The target was the plasmid stabilization protein ParE from Microbacteriaceae: MYEITPPARADIVGILVASYDKFGWRVRDGYEELIATAIDAIVTDPIQIGVQEHPEFGLGIRAWHLRLSRDSVPADVRRIVTPRHIIFFREARDRVQILRVLHEAMSLPDQRY

The starting design was an 85-residue helical minibinder: NEEEELEEELEEVIEEAEEEIEEMSKEEFRRFKRELKALYDRLSEVATSKRSKELIRKAAYVNAKLTSLVSGSKKEILREIKGLQ

Backbone model:
Amino acid sequence: MYEITPPARADIVGILVASYDKFGWRVRDGYEELIATAIDAIVTDPIQIGVQEHPEFGLGIRAWHLRLSRDSVPADVRRIVTPRHIIFFREARDRVQILRVLHEAMSLPDQRY
Amino acid sequence: NEEEELEEELEEVIEEAEEEIEEMSKEEFRRFKRELKALYDRLSEVATSKRSKELIRKAAYVNAKLTSLVSGSKKEILREIKGLQ
């Protein structure tokens, strides 16, 4: 099971709105598919290779970079060539919680939050 | 040496997985994912060469493809994401 938390929902909406505003509906739909593919990968195997542990952000926090799912998006959907967002998640009880979807620059240690 | 042996083993598993990916059973997918992870972890501990780093990166991409073929929640997740609009 999985849950997309309210902060993660806001992050995703922000990405979709920005992509539509800058590039149109095909790119927005490409992001929808990419993010769905990435969350599906996390839910299927939350400790697979490519998952990064990030204990400095909190107990059990892990990350999945969207670029790892780029080539798993169906060919008839607009491919996001250079994905730069990272999904942060954790396992809680018997579910995967999607916590944030942040641009890699915003997730660097020198961010002030 | 140990690094070169791990490079050869990981490359072989990657190639075999890529060759069989369209005909794999779920048991074979799980086996390949376990083998990839074991070699990935071991090589990552000793990796110093360009070849090792390339194989480690390729293993992550191949593993993501294997995961997408055995996953079952994408339609539900996509529906939820589209509903955020």
């Amino acid at each position: 099971m999985y849950e997309i938390t309210p902060p993660a929902r806001a992050d995703i909406v922000g990405i979709l709105v920005a992509s539509y505003d800058k590039f149109g509906w095909r790119v927005r739909d490409g992001y929808e598919e990419l993010i769905a593919t990435a969350i599906d990968a996390i839910v299927t195997d939350p400790i697979q290779i490519g998952v990064q542990e990030h204990p400095e952000f909190g107990l059990g926090i892990r990350a999945w970079h969207l670029r790892l799912s780029r080539d798993s998006v169906p060919a008839d959907v607009r491919r996001i060539v250079t994905p730069r967002h990272i999904i942060f998640f954790r396992e809680a009880r018997d579910r995967v919680q999607i916590l944030r979807v942040l641009h890699e620059a915003m997730s660097l240690p020198d961010q002030r939050y | 040496n140990e690094e070169e042996e791990l490079e050869e083993e990981l490359e072989e598993v990657i190639e075999e997985a890529e060759e069989e990916i369209e005909e794999m059973s779920k048991e074979e997918f799980r086996r390949f994912k376990r083998e990839l992870k074991a070699l990935y972890d071991r090589l990552s501990e000793v990796a110093t060469s360009k070849r090792s780093k390339e194989l480690i990166r390729k293993a992550a991409y191949v593993n993501a493809k294997l995961t997408s073929l055995v996953s079952g929640s994408k339609k539900e997740i996509l529906r939820e994401i589209k509903g955020l609009q």

The site combined a helical face of ParE, running through Glu32, Ala36, Asp40 and Thr44, with a loop carrying Gln48 and Ile49. Binder helix 4 lay along that face and reached the target's Tyr2 and Arg9, while helices 2 and 3 met the loop.

All structures and binding effects here were computed, not measured. Each candidate was made from the incumbent, the best design so far, and compared with it.

## Candidate 1: T67V and K74F

With T67V and K74F, predicted affinity fell sharply. Binder Thr67 had hydrogen-bonded to target Gln48, while binder Lys74 had paired with target Glu33 and hydrogen-bonded to Thr37. Valine and phenylalanine lack the polar groups for these bonds, but no reliable pose emerged to show which loss mattered.

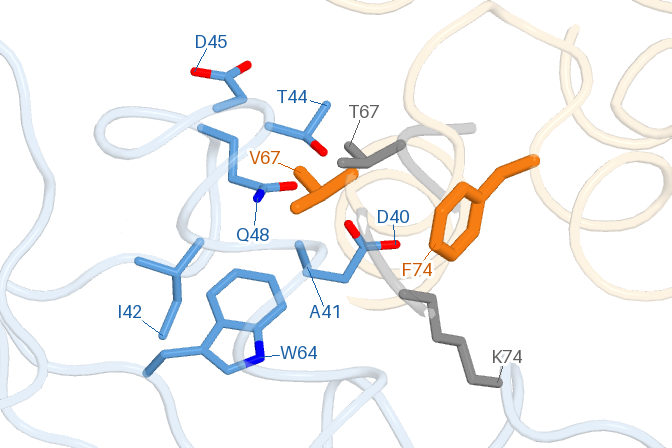
K74F and T67V are overlaid on the earlier pose near target Asp40, Thr44 and Gln48, with old side chains gray, new ones orange and target residues blue. Only one of the repeated predictions is pictured each time, with dashes for its possible hydrogen bonds; only those that persist from model to model count as bonds in the text.

## Candidate 2: S71G and L84I

The computed outcome of S71G and L84I was positive for binding. Binder loop residue 71 gave up its hydrogen bond to target Asp40, and Ile84 in helix 4 met target Arg9, Ile12 and Val13 just as leucine had. These contacts did not explain the gain, though glycine may have eased the turn between helices. This became the incumbent.

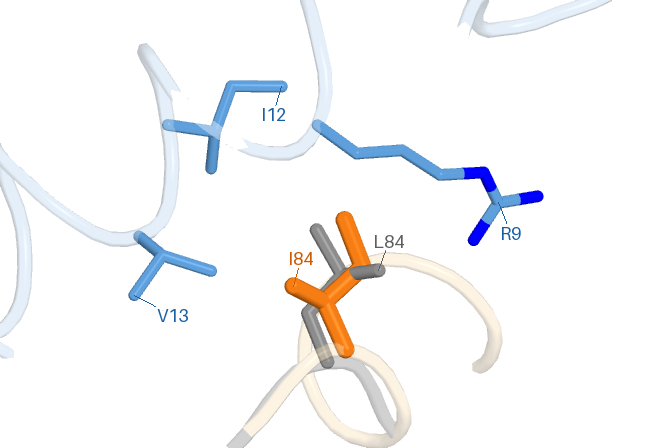
L84I is shown with target Arg9, Ile12 and Val13.

## Candidate 3: K37N and L78G

In silico, K37N with L78G looked like a major downgrade. Binder Lys37 had rested on target Ile49, and binder Leu78 on target Glu32, Glu33 and Ala36. The complex could not be modelled confidently. Both mutations removed packing surface, and glycine may also have loosened helix 4.

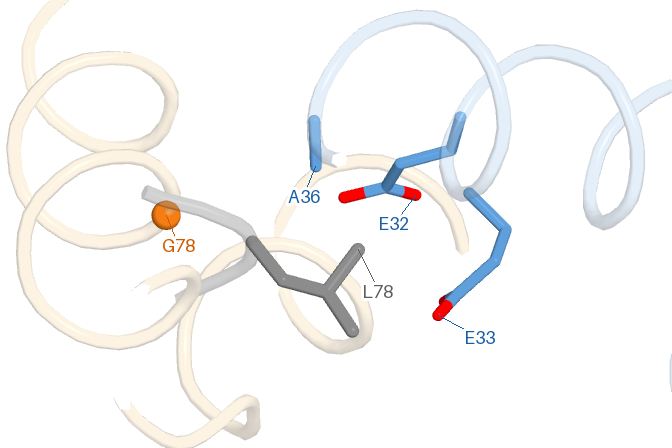
L78G is shown with target Glu32, Glu33 and Ala36.

## Candidate 4: T67Y and L78E

T67Y and L78E gave what was predicted to be a much poorer binder. In helix 3, Tyr67 hydrogen-bonded to target Asp45 instead of Gln48 and no longer touched Ala41. Binder Glu78 replaced leucine's packing with a negative charge beside target Glu33. Repulsion there was a plausible cost, though either mutation could have been responsible.

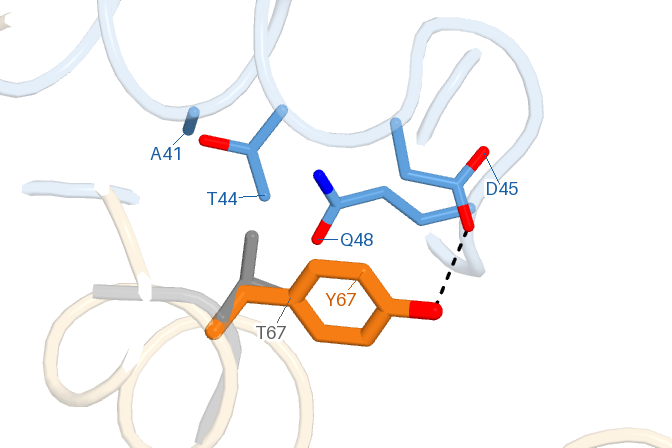
T67Y is shown with target Ala41, Thr44, Asp45 and Gln48.

## Candidate 5: F29L and K65R

Predicted affinity improved with F29L and K65R. Binder position 29, in helix 2, had no lasting target contact either way. In helix 3, Lys65 had only grazed target Ser72, whereas Arg65 lay against Asp71, whose negative charge may have suited it. Binder Ala60 and Val70 also gained packing on target Ile49 and Thr44, respectively. Neither mutation was tested alone, and both entered the new incumbent.

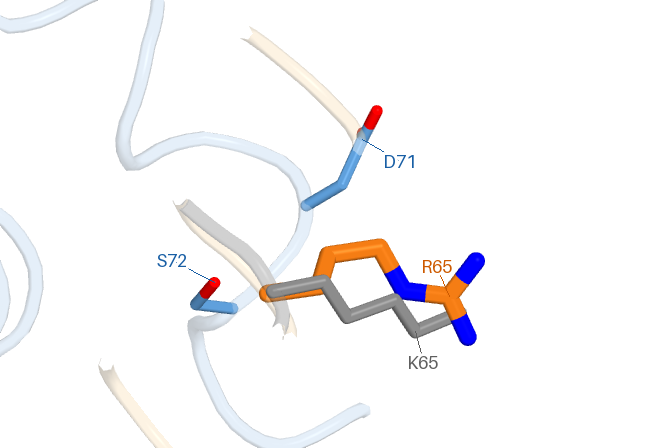
K65R is shown with target Asp71 and Ser72.

## Candidate 6: A60K and E80D

For A60K and E80D, the computed outcome was strongly negative, with no dependable pose. Lysine may have crowded the spot where binder Ala60 met target Ile49. Binder Glu80 had hydrogen-bonded to target Tyr2, touched Ile4 and paired with Arg9, and the shorter aspartate may have lacked the reach.

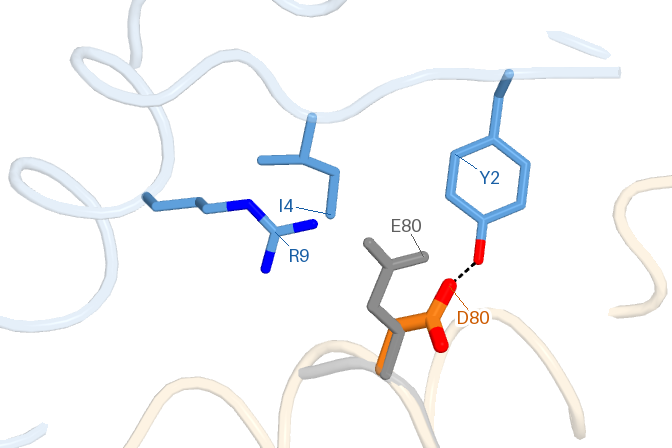
E80D is shown with target Tyr2, Ile4 and Arg9.

## Candidate 7: Y61V and K74L

Modelling marked Y61V with K74L as a steep downgrade. Binder Tyr61 had covered target Arg67 and Leu68, but the small valine only brushed Asp71. Binder Leu74 kept packing on target Asp40 while losing lysine's salt bridge and hydrogen bonds. Helices 3 and 4 both lost contacts, so the cause remained open.

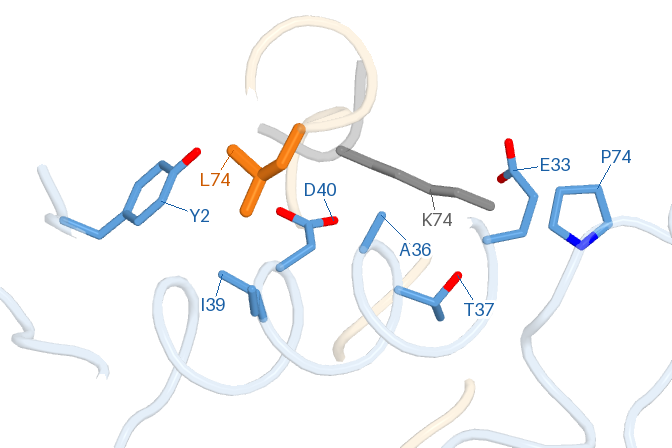
K74L is shown with target residues including Glu33, Thr37 and Asp40.

## Candidate 8: Y40L and A64V

Y40L and A64V were expected to make a far weaker binder. Binder Tyr40 had packed against target Ile49, and binder Ala64 against target Trp64 and Leu68. Neither replacement held a contact, and binder Ala60 and Tyr61 lost their packing too. Valine's branch may have pushed helix 3 away, or leucine may have been too short.

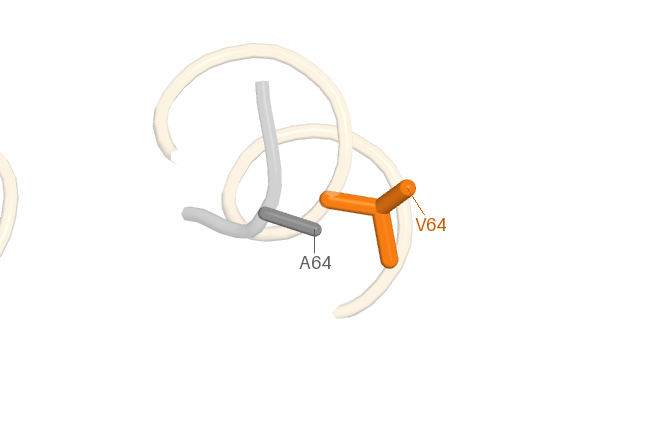
A64V is shown with the old binder overlaid on the new pose and no target residue near enough to draw.

## Candidate 9: N63K and E80A

Predicted affinity dropped steeply with N63K and E80A. Binder Asn63 had hydrogen-bonded to target Gln48 and touched Ile49, a fit the longer lysine might not reproduce. Binder Ala80 was probably too short for target Tyr2 and Ile4. Without a trustworthy pose, both explanations stayed tentative.

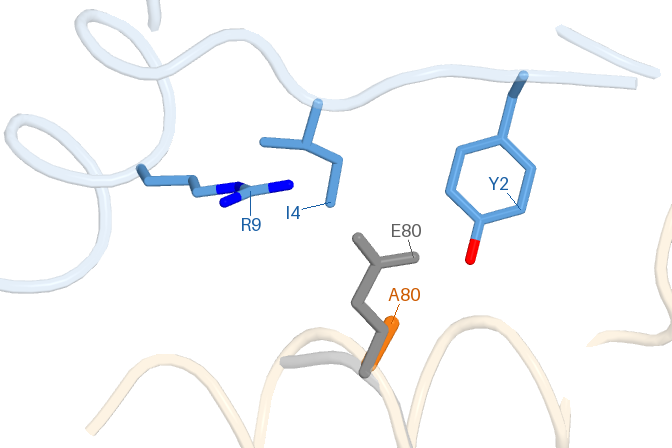
E80A is shown with target Tyr2, Ile4 and Arg9.

## Candidate 10: G71Y and K82R

The computed result for G71Y and K82R was heavily negative, and the binder's placement was uncertain. Arginine preserved the charge with which binder Lys82 had paired with target Glu32. That made the bulky tyrosine, in a loop close to target Asp40 and Thr44, the likelier but unproven problem.

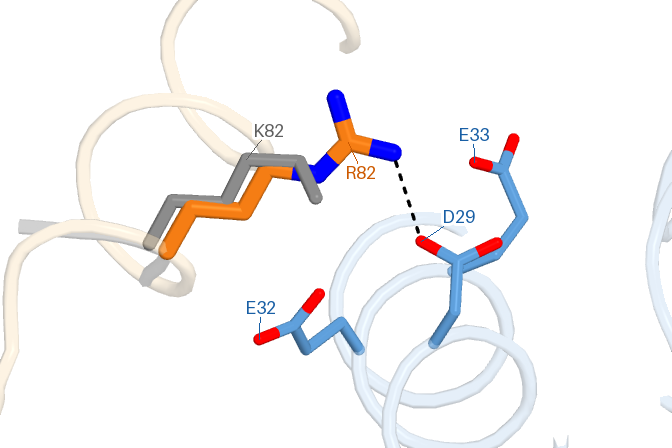
K82R is shown with target Asp29, Glu32 and Glu33.

## Candidate 11: L36F and Y40Q

In the model, L36F with Y40Q was a severe downgrade. Binder Leu36 had skimmed target Ile49 and binder Tyr40 had rested on it, but neither replacement stayed in contact. The pose shifted, parting binder Lys33 from target Asp45, and binder Lys37 and Ala60 from Ile49. This second failed replacement of Tyr40 suggested that its ring supported packing around the loop.

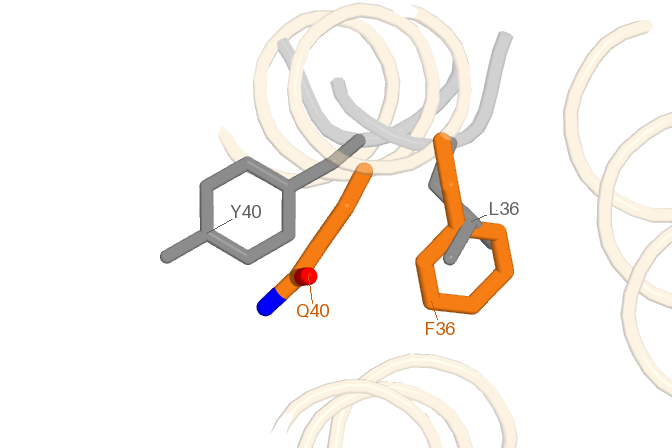
Y40Q and L36F are shown with the old binder overlaid on the new pose and no target residue within drawing range.

## Candidate 12: R57M and A64M

R57M and A64M yielded a much poorer predicted binder, docked differently. Binder Met57 met target Val13, where arginine had grazed Tyr113. Binder Met64 left target Trp64 and Leu68 for Ile12, Ile35 and Ile39, part of the surface helix 4 had occupied. As with valine, the original spot may have had no room for more than alanine.

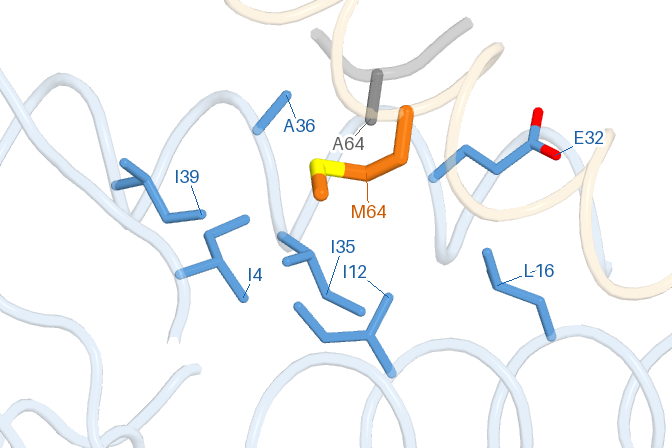
A64M is shown near target Ile12, Ile35 and Ile39, with the old binder overlaid on the new pose.

## Candidate 13: Y40I and S73R

With Y40I and S73R, predicted affinity was greatly diminished. Binder Arg73 kept serine's backbone hydrogen bond to target Asp40 and added bonds to Glu33 and Thr37, the incumbent's partners for Lys74. However, the pose had changed, and binder Ile40 sat on target Trp25 instead of Ile49. Attractive local bonds evidently did not make up for the rearrangement.

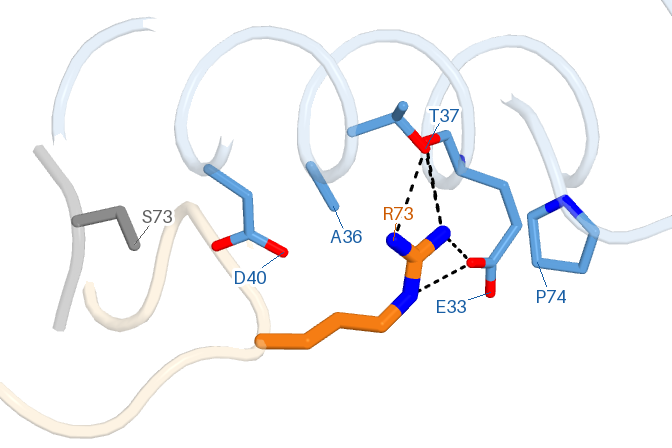
S73R is shown near target Glu33, Thr37 and Asp40, with the old binder overlaid on the new pose.

## Candidate 14: I81L and I84L

The computed outcome of I81L and I84L was flat. Binder Leu81 kept target Glu32, Ile35 and Ala36 and added Ile12, while binder Leu84 retained isoleucine's partners. Binder Lys74 lost its backbone hydrogen bond to target Asp40. This largely hydrophobic patch seemed to accept either isomer, and the incumbent stayed.

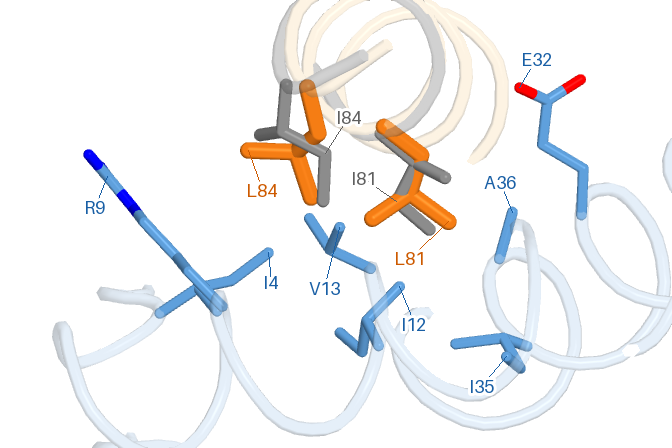
I81L and I84L are shown with target residues including Ile12, Val13, Ile35 and Ala36.

## Candidate 15: K74L and E80K

In silico, K74L with E80K looked like a wash. Both salt bridges vanished, yet binder Leu74 packed on target Ala36, Thr37 and Pro74, and binder Lys80 still lay on target Tyr2 and Ile4. New hydrogen bonds, from binder Ser68 to target Ser72 and binder Glu76 to target Tyr2, may have compensated. Packing thus appeared more important than charge here, and Y61V became the stronger suspect in candidate 7. The incumbent remained.

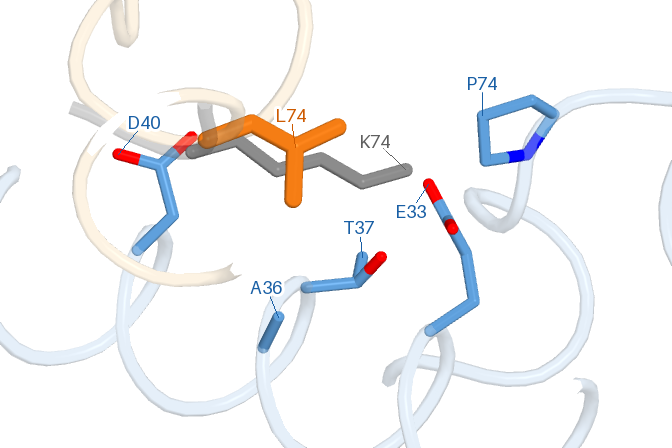
K74L is shown with target Glu33, Ala36, Thr37, Asp40 and Pro74.

## Candidate 16: E8D and V70I

E8D and V70I were predicted to be on par with the incumbent. Binder position 8, in helix 1, stayed off the interface, and Ile70 touched target Thr44 as valine had. Small additions at target Ile49, from binder Leu36 and Asn63, brought no clear benefit. Neither mutation was kept.

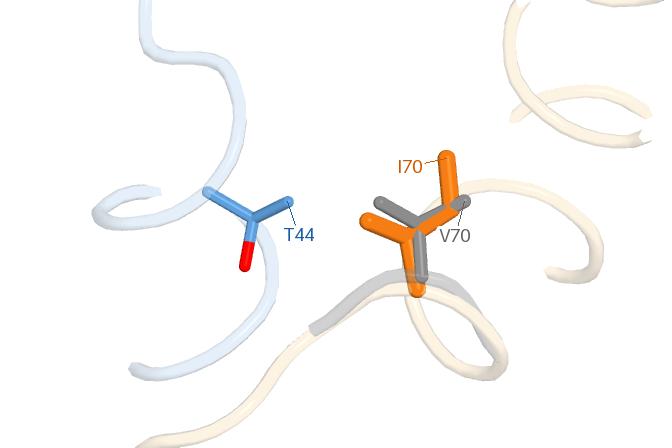
V70I is shown with target Thr44.

## What the predictions favored

The best design was candidate 5, carrying F29L, K65R, S71G and L84I: NEEEELEEELEEVIEEAEEEIEEMSKEELRRFKRELKALYDRLSEVATSKRSKELIRKAAYVNARLTSLVGGSKKEILREIKGIQ

It had a confidently modelled interface and was predicted to bind far better than the start.

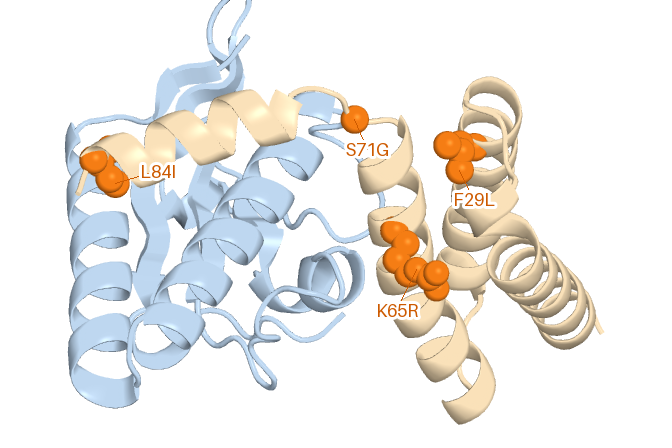
The final complex shows the target in pale blue, the binder in pale orange and the changed side chains as orange spheres.

Because mutations came in pairs, preferences at single positions were inferences. The predictions favored hydrophobic side chains along binder helix 4: Ile77 and Leu78 over target Ala36, and isoleucine or leucine at 81 and 84. Binder positions 74 and 80 seemed to need enough length to pack, while their salt bridges were dispensable in one combination.

Elsewhere on the binder, the models favored aromatic Tyr40 against target Ile49, Tyr61 against target Leu68, and compact, polar Asn63 and Thr67 bonding to target Gln48. They also favored small residues at binder positions 60, 64 and 71, and Arg65 beside target Asp71. The changes to avoid were added bulk at those small positions, loss of either tyrosine ring, and glycine or an acidic residue at binder position 78, next to the target's Glu32 and Glu33.